# Reading an antibody interface with PTS galactitol transporter subunit IIB

A lysine stands out from a helix of the target, PTS galactitol transporter subunit IIB from the Terrabacteria group, offering both a long hydrocarbon stem and a positively charged tip. The binder facing it is an antibody Fv.

Target sequence: MKTIVVACGGGVATSQTCAVKLADLLEKNGISPSEFRIEAININSMPQYEKVADIYVSICGEGEKEFDLPTFNGVPFITGMGAEEELQKILEEFRK

Starting design: VH: QVQLQESGPGLVKPSETLSLTCTVSGFSVTDYPWHWVRQAPGKGLEWLGVIIHTGKAYYNTPFTSRLTISVDTSKNQFSLKLSSVTAADTAVYYCAREDQLSLDHWGQGTLVTVSS VL: EIVLTQSPDFQSVTPKEKVTITCRASQSVDRFLHWYQQKPDQSPKLLIKHASTLESGIPSRFSGSGSGTDFTLTINSLEAEDAATYYCQQSDKGPFTFGQGTKLEIK

Predicted complex (target, then binder):
């Protein structure tokens, strides 16, 4: 099981929007719900997840250099533009 | 209770810039994605664009050259500017909050008429 | 861009009847299809999110179903206050789009 953290410096609702879309896309692409967990958080909570997270999805560009994690762009999953290209990058990382 | 209220001039001359502000209360503008939607008289709903609090915005294709959506976190507001307007831009303009990809709260709407 | 086509454009119905409104997407929008009600001179109101989830505060006579390209809004035992225009809207792929609307009138 891999833990994906979705974070933004704003409220949790923006991260939740991204998480809902990303979870659906992962399942649609053959990833079982038992293979992943998505935590939608405010970036201020990220230190609590740093040790357990496998993948970081950044919406606001915050903390990308501070966390030693594979990092991807969350904005396409909110707007629906460019989501397939970013999803493929996440799938490649997920399968490592 | 979250409330959204559109404000701005109700009459705009052709070729000028339509400018509207949405004032958000009950929640911080930093917490959600925010949308503009319009409705020409007697017509359906047309999505204009979305913004998040970082200033990143995405626009419907016909509007990419004329539309700017911006956010002012200190005033808890987000705004719309539509340049080079014509009579076709006459519509009721709504601001709306997105929660998990649906628009769960809408402003009352403001009619903007484009006329000489 | 994803085109959403609603049927019917207009329907005149008797109170207490069941009403079905359909929305067909030109491409799959998965479950990210939502239904809104707009009464005359009012802003739209969210009824159903994610194809079938009833929004808090919405009467249980409203229900939604479908996924992919074919979606249905159902109103059981129609009431007079349900006279309105109904819109479907997708948020799966940008730009977000609305159906053309279905106007319901009560006889």
């Amino acid at each position: 099981m891999k833990t994906i953290v979705v974070a933004c410096g704003g409220g949790v609702a923006t991260s939740q929007t991204c998480a809902v879309k990303l979870a659906d896309l992962l399942e649609k692409n053959g990833i079982s719900p038992s293979e992943f967990r998505i935590e939608a958080i405010n970036i201020n909570s990220m230190p609590q997840y740093e040790k357990v997270a496998d993948i970081y999805v950044s919406i606001c560009g915050e903390g990308e250099k501070e966390f030693d994690l594979p990092t991807f762009n969350g904005v396409p999953f909110i707007t629906g533009m460019g989501a397939e290209e970013e999803l493929q990058k996440i799938l490649e990382e997920f399968r490592k | 209770q979250v409330q959204l209220q559109e404000s701005g001039p109700g009459l705009v001359k052709p070729s000028e810039t339509l400018s509207l502000t949405c004032t958000v209360s009950g929640f911080s503008v930093t917490d959600y994605p925010w949308h503009w939607v319009r409705q020409a008289p007697g017509k359906g709903l047309e999505w204009l664009g979305v913004i998040i609090h970082t200033g990143k915005a995405y626009y419907n294709t016909p509007f990419t050259s004329r539309l700017t959506i911006s956010v002012d976190t200190s005033k808890n507001q987000f705004s719309l500017k539509l340049s080079s307007v014509t009579a076709a831009d006459t519509a009721v303009y709504y601001c709306a909050r997105e929660d998990q990809l649906s628009l769960d709260h809408w402003g009352q709407g403001t009619l903007v008429t484009v006329s000489s | 861009e994803i085109v959403l086509t609603q049927s019917p454009d207009f329907q005149s119905v008797t109170p207490k009847e069941k009403v079905t409104i359909t929305c067909r997407a030109s491409q799959s929008v998965d479950r990210f299809l939502h239904w809104y009600q707009q009464k005359p001179d009012q802003s739209p109101k969210l009824l159903i999110k994610h194809a079938s989830t009833l929004e808090s505060g919405i009467p249980s006579r409203f229900s939604g179903s479908g996924s992919g390209t074919d979606f249905t809004l159902t109103i059981n035992s129609l009431e007079a206050e349900d006279a309105a225009t109904y819109y479907c809207q997708q948020s799966d792929k940008g730009p977000f789009t609305f159906g053309q609307g279905t106007k319901l009138e009560i006889k």

Heavy-chain residues carry the prefix H:, light-chain residues L:, and target residues none. Numbering runs sequentially along each chain rather than by an antibody scheme. Nothing here has been assayed: the structures and all changes in binding are computed predictions.

The lysine, Lys21, shares its helical face with Thr17, Val20 and Asp24, which meet CDR-H3 and the light chain in the starting design. CDR-H1 and CDR-H2 reach the glycine-rich loop at Gly9 to Gly11, while CDR-H2 and CDR-L3 cover much of the stretch from Val75 to Met81. Each variant is compared with its parent, the best design so far.

## L:Gly94Ser

Is L:Gly94Ser likely to make the binder stickier toward the target? No, binding is likely about the same.

This CDR-L3 position hydrogen-bonds to Gly80 backbone to backbone, which serine does too. Serine adds packing on Met81, and H:His53 gains contacts with Thr14 and Ile59, but H:Asp31 loses contacts with Gly11 and Thr14. These changes may offset one another. The starting design remains the parent.

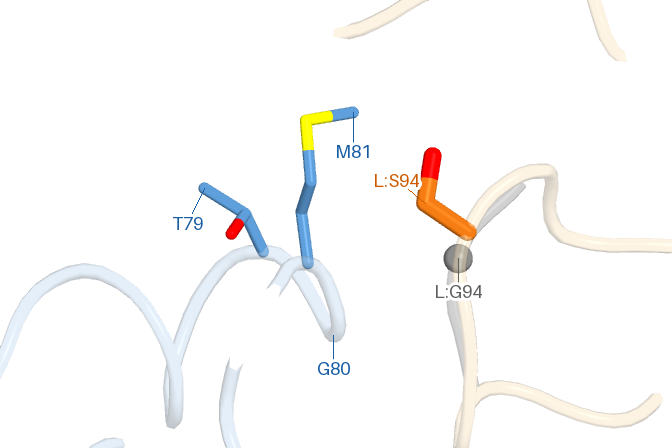
L:Gly94Ser, with the old residue in gray, the new in orange, and target Thr79, Gly80 and Met81 in blue. Throughout, dashed lines are the polar contacts of just the one model drawn; the text counts only contacts that most of the models share.

## H:Leu101Asp

Is predicted binding gained or reduced with H:Leu101Asp? It is reduced.

The CDR-H3 leucine rests against Thr17 and Lys21, whereas the aspartate variant cannot be placed reliably. A short, charged side chain is probably a poor substitute for that nonpolar cover, so leucine stays.

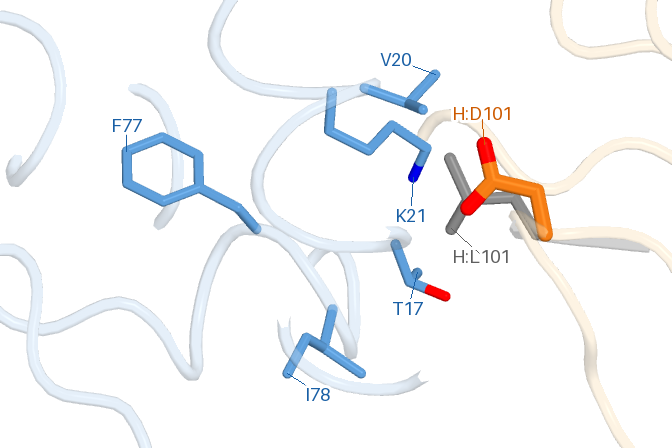
H:Leu101Asp beside target Thr17, Val20, Lys21, Phe77 and Ile78.

## L:Phe32Tyr

True or false: L:Phe32Tyr is predicted to weaken binding. False, it is predicted to strengthen it.

In CDR-L1, phenylalanine lies against Val20, Lys21 and Asp24. Tyrosine keeps the packing on Lys21 and hydrogen-bonds to Asp24. That bond plausibly outweighs the lost Val20 packing, both here and at H:Gln100, and the lost hydrogen bonds from H:Asp31 to Gly11 and Thr14. This variant becomes the parent.

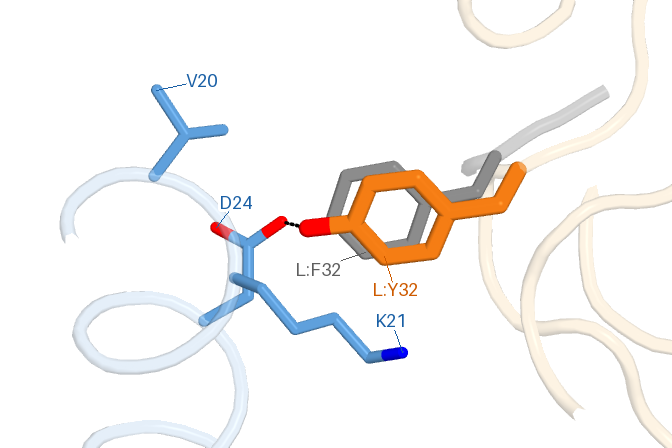
L:Phe32Tyr beside target Val20, Lys21 and Asp24.

## L:Tyr32Asp

Is L:Tyr32Asp likely to give a stickier binder? No, likely a less sticky one.

Aspartate forms a salt bridge with Lys21 but gives up the ring packing and the bond to Asp24. The heavy chain's contacts shift too, with H:Thr30 releasing Gly11 and H:His53 releasing Gly10. Matching the lysine's charge seems to be worth less than what tyrosine supplies, and the parent stands.

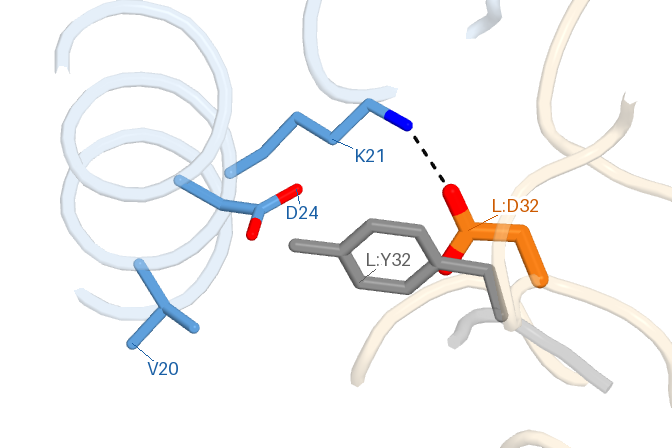
L:Tyr32Asp with target Val20, Lys21 and Asp24.

## L:Pro95Leu

Does L:Pro95Leu raise or lower modelled binding? It lowers it sharply.

The proline only grazes Met81, and with leucine the model finds no dependable arrangement. Direct contacts do not explain so large a loss. Proline restricts the backbone and may hold CDR-L3 in shape for its neighbours. It is retained.

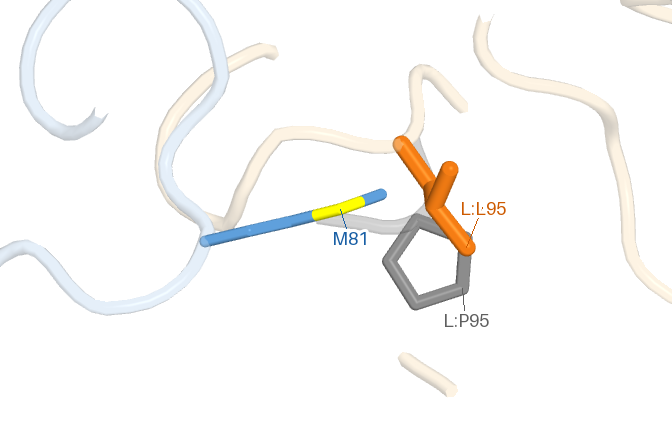
L:Pro95Leu near target Met81.

## H:Leu101Ile

True or false: H:Leu101Ile is expected to make a weaker binder. True, and much weaker.

In the current parent, leucine touches Thr17, Lys21 and Ile78, and isoleucine exchanges Ile78 for Val20. Although some contacts appear elsewhere, the L:Asp92 salt bridge to Lys21 disappears, as does the hold of H:His53 on Gly10. Branching next to the backbone may fit poorly here, which suggests that hydrophobicity alone is not enough. The mutation is dropped.

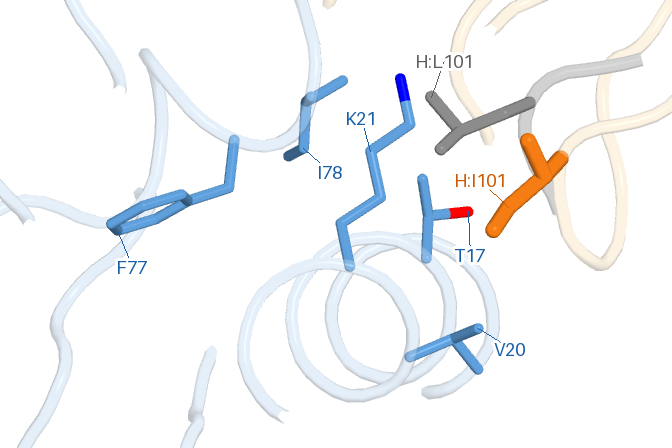
H:Leu101Ile among target Thr17, Val20, Lys21, Phe77 and Ile78.

## H:His53Tyr

Is the binder likely to stick better with H:His53Tyr? No, it likely sticks about as well as before.

The CDR-H2 histidine leans on Gly10 and hydrogen-bonds to its backbone. Tyrosine spreads across Cys8, Gly9 and Gly10, bonding to the backbone of both glycines. The wider footprint brings no clear benefit, perhaps because the new bonds merely replace bonds to water. Histidine stays.

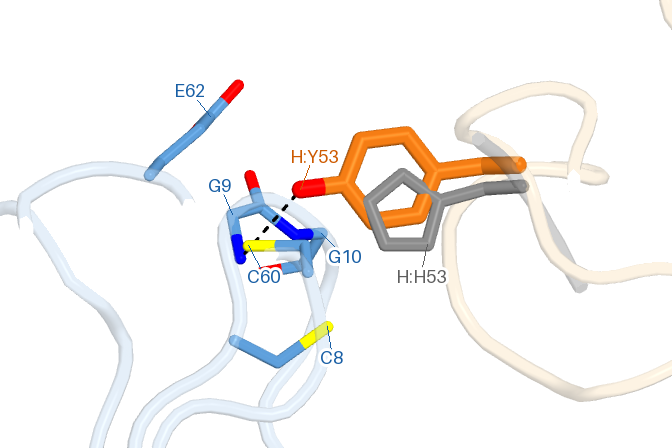
H:His53Tyr with target Cys8, Gly9, Gly10, Cys60 and Glu62.

## L:Tyr32Val

Is computed binding gained or reduced with L:Tyr32Val? It is greatly reduced.

The valine variant has no trustworthy structure to inspect. A short, branched side chain without a hydroxyl presumably cannot cover Lys21 as tyrosine does, and it offers Asp24 no hydrogen bond. The parent is kept.

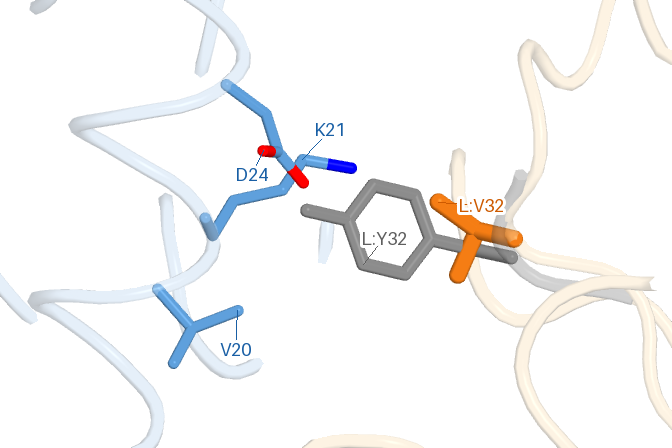
L:Tyr32Val near target Val20, Lys21 and Asp24.

## H:Glu98Arg

True or false: H:Glu98Arg weakens predicted binding. True, by a wide margin.

This CDR-H3 glutamate makes only glancing contact with Thr17 and Ile78. Arginine packs against Ile78 and hydrogen-bonds to its backbone, but H:Tyr58 comes off Val75 and H:Leu101 comes off Thr17. The longer, oppositely charged side chain may disturb the surrounding packing to make its own contacts. Glutamate remains.

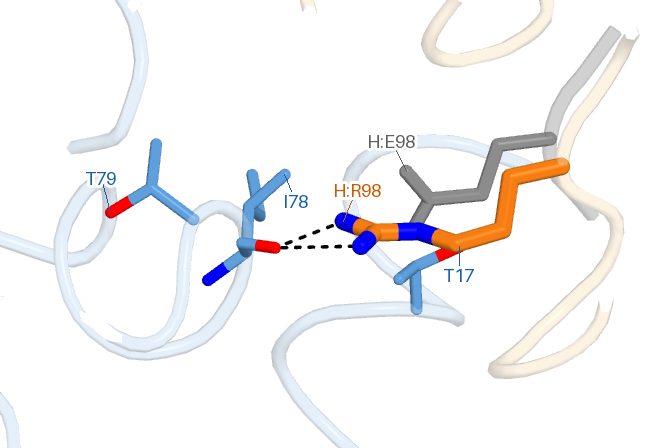
H:Glu98Arg beside target Thr17, Ile78 and Thr79.

## L:Asp30Tyr

Is L:Asp30Tyr likely to make the binder stickier? No, little change is expected.

The CDR-L1 aspartate sits close to the similarly charged Asp24. Tyrosine replaces that pairing with packing on Asp24, while H:His53 loses its hydrogen bond to Gly10. Either the repulsion is mild or its relief may be cancelled elsewhere. The mutation is not carried forward.

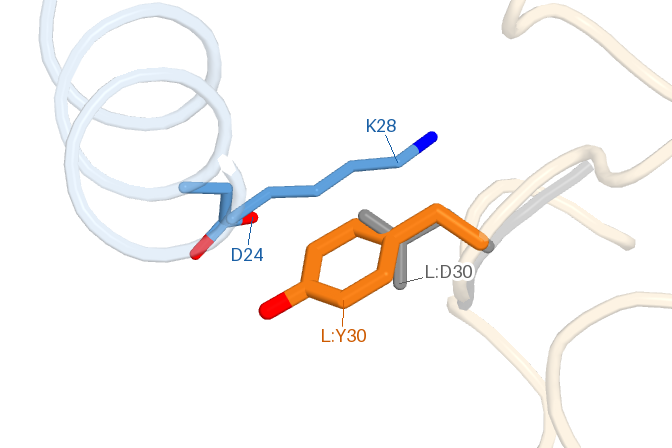
L:Asp30Tyr with target Asp24 and Lys28.

## L:Ser28Gly

Does predicted binding rise or fall with L:Ser28Gly? It falls.

Neither residue keeps up any contact with the target, and the only contact lost is the distant bond from H:His53 to Gly10. The contacts therefore explain little, though glycine may make CDR-L1 more flexible. Serine is kept.

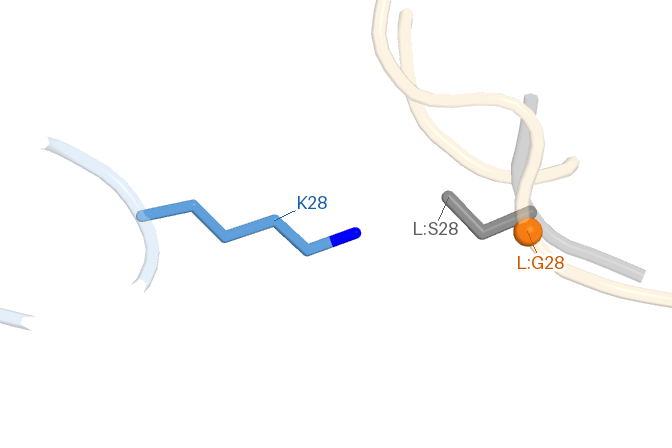
L:Ser28Gly shown with target Lys28.

## L:Tyr32Lys

True or false: L:Tyr32Lys gives a weaker binder in the model. True, a far weaker one.

How this variant sits on the target is uncertain. Lysine removes the ring and hydroxyl that engage Lys21 and Asp24. It could in principle pair with Asp24, but it would probably also bring positive charge close to Lys21. Tyrosine stays.

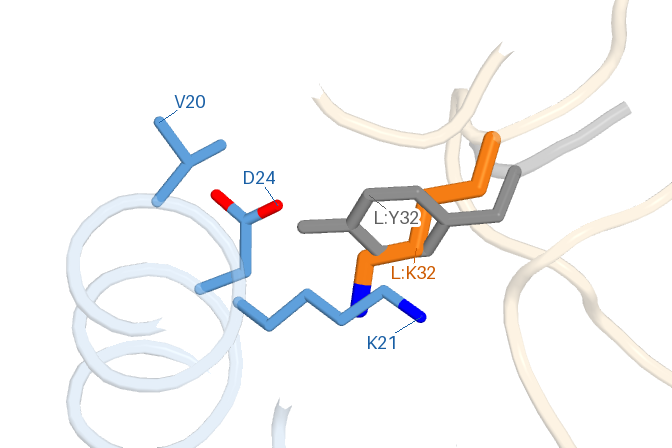
L:Tyr32Lys beside target Val20, Lys21 and Asp24.

## L:Tyr32Glu

Is a stickier binder likely with L:Tyr32Glu? No, it is likely less sticky.

Glutamate only brushes Lys21 and lacks tyrosine's bond to Asp24. The L:Arg31 salt bridge to Asp24 and the L:Asp92 backbone bond to Lys21 also vanish. An extra acid may unsettle this cluster of charges, and the parent is unchanged.

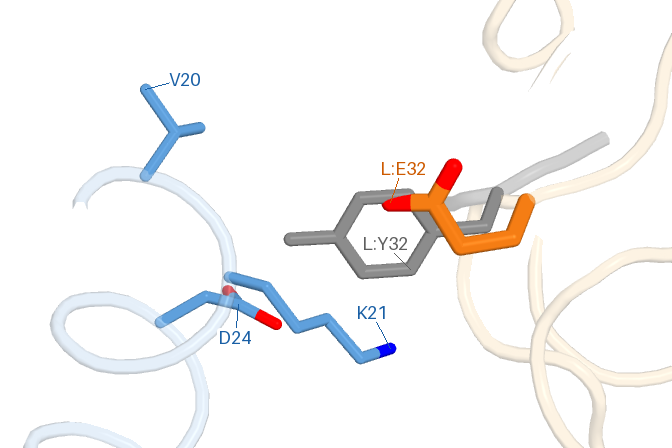
L:Tyr32Glu with target Val20, Lys21 and Asp24.

## L:Tyr32Met

Is expected binding gained or reduced with L:Tyr32Met? It is reduced, and heavily.

Methionine rests against Asp24 without hydrogen-bonding to it and no longer covers Lys21. H:His53 also loses its bond to Gly10. A flexible nonpolar chain apparently cannot stand in for a flat ring with a polar tip, so tyrosine is retained.

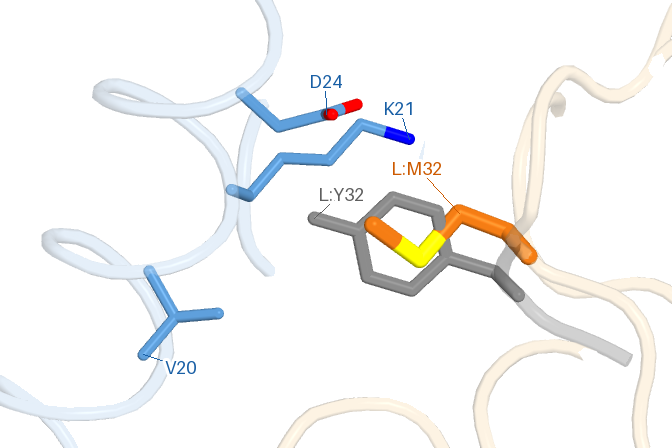
L:Tyr32Met near target Val20, Lys21 and Asp24.

## H:Pro33Leu

True or false: H:Pro33Leu is predicted to make a weaker binder. False, the prediction is a stronger one.

In the parent, this CDR-H1 proline scarcely reaches Thr14 and Ile78. Leucine packs against both, with no contacts gained or lost elsewhere. The larger nonpolar side chain probably fills spare room between them. This variant, which also carries L:Phe32Tyr, becomes the parent.

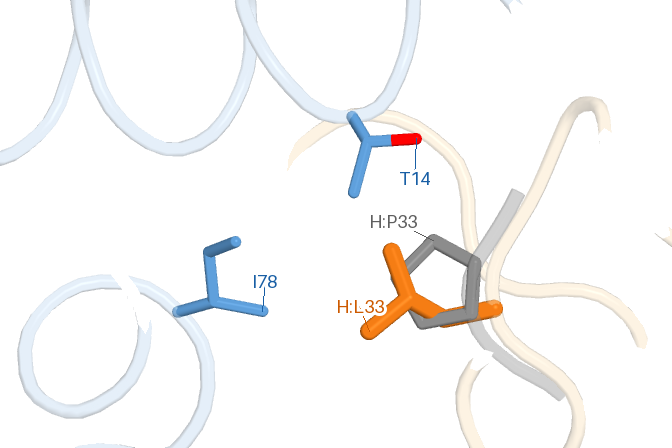
H:Pro33Leu beside target Thr14 and Ile78.

## H:Asp31Leu

Is H:Asp31Leu likely to help the binder stick? No, it likely sticks less well.

The CDR-H1 aspartate lightly touches Gly11, Ala13 and Thr14. Leucine only skims Gly11 and Ala13, and the H:Gln100 backbone loses its hydrogen bond to Thr17. Where a loop runs into a helix, exposed backbone NH groups often suit an acidic side chain, which may be the case here. Aspartate stays.

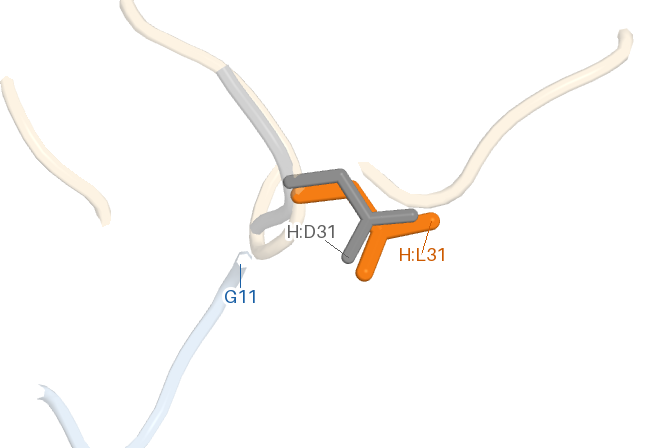
H:Asp31Leu near target Gly11.

## H:Leu101Phe

Is modelled binding gained or reduced with H:Leu101Phe? It is gained.

Leucine in this parent lies against Thr17 and Lys21. Phenylalanine keeps both and extends to Val20 and Ile78, while H:Asp31 gains a hydrogen bond to the Ala13 backbone. The broad ring seems to span the nonpolar surface from the helix to Ile78, without isoleucine's branch next to the backbone. The variant becomes the parent.

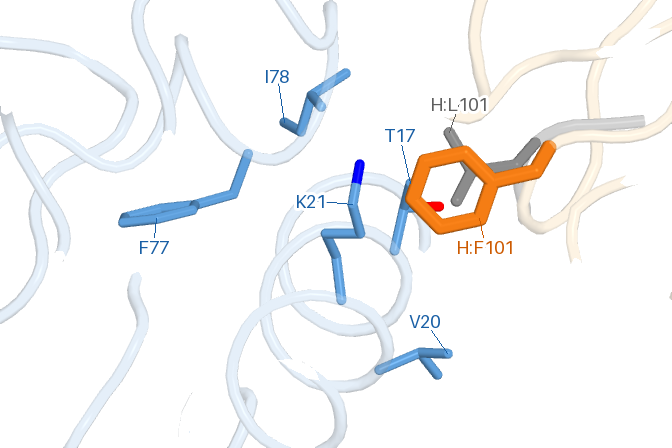
H:Leu101Phe among target Thr17, Val20, Lys21, Phe77 and Ile78.

## H:Phe101Asp

True or false: H:Phe101Asp is computed to weaken binding. True, and severely.

Aspartate trades the ring's packing on Thr17, Val20, Lys21 and Ile78 for a salt bridge with Lys21. Meanwhile, L:Asp92 loses its own salt bridge and backbone bond to that lysine, so the new charge pair appears only to displace an existing one. Added contacts, including hydrogen bonds from H:Gln100 to Gln16 and from the L:Ser91 backbone to Lys21, do not seem to compensate. Phenylalanine is kept.

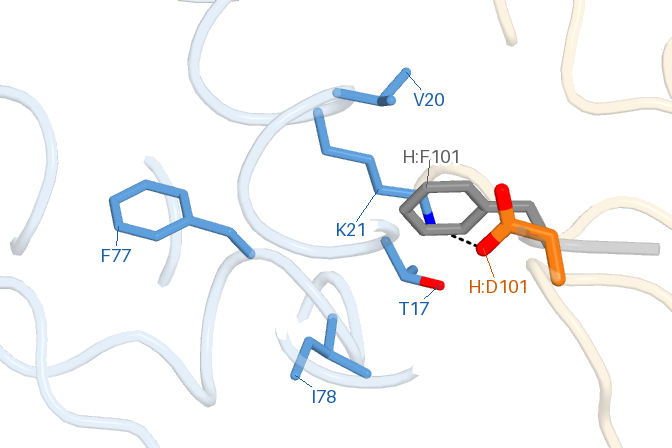
H:Phe101Asp with target Thr17, Val20, Lys21, Phe77 and Ile78.

## H:Pro33Leu/H:Leu101Phe/L:Phe32Tyr

The best design overall combines these three mutations. It is predicted to bind far better than the starting design, and its interface is modelled with confidence.

Final design: VH: QVQLQESGPGLVKPSETLSLTCTVSGFSVTDYLWHWVRQAPGKGLEWLGVIIHTGKAYYNTPFTSRLTISVDTSKNQFSLKLSSVTAADTAVYYCAREDQFSLDHWGQGTLVTVSS VL: EIVLTQSPDFQSVTPKEKVTITCRASQSVDRYLHWYQQKPDQSPKLLIKHASTLESGIPSRFSGSGSGTDFTLTINSLEAEDAATYYCQQSDKGPFTFGQGTKLEIK

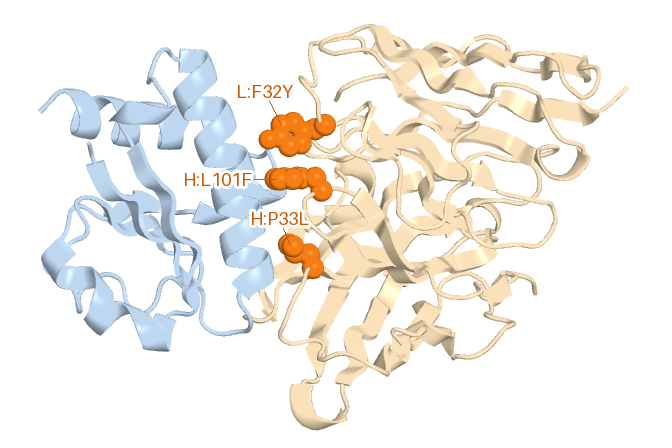
The whole final complex, with the target in pale blue, the binder in pale orange, and the side chains of H:Pro33Leu/H:Leu101Phe/L:Phe32Tyr as orange spheres.

## What this target wants from a binder

The predictions favor aromatic rings around Lys21. At L:32 they prefer tyrosine, which covers the lysine and hydrogen-bonds to Asp24, over phenylalanine and every acidic, basic or aliphatic replacement tried. At H:101 they prefer phenylalanine, which also reaches Thr17, Val20 and Ile78. Nearby at H:33, they favor a nonpolar side chain such as leucine, long enough to meet Thr14 and Ile78.

Around this core, the final model pairs L:Asp92 with Lys21, L:Arg31 with Asp24 and L:Asp30 with Lys28. H:Thr30, H:Asp31 and H:His53 hydrogen-bond to the target backbone in and just beyond the glycine-rich loop, and H:Tyr58 covers Val75 and Thr79. Several of these positions are never mutated, so their individual worth is unknown. Serine at L:94 and tyrosine at H:53 or L:30 are tolerated without predicted gain.

The predictions disfavor trading either ring for a salt bridge to Lys21, as well as isoleucine at H:101, arginine at H:98 and leucine at H:31. They also favor keeping L:Pro95 and L:Ser28, which touch the target little or not at all but may shape their loops. Throughout, a new contact has to be weighed against the packing and bonds it displaces.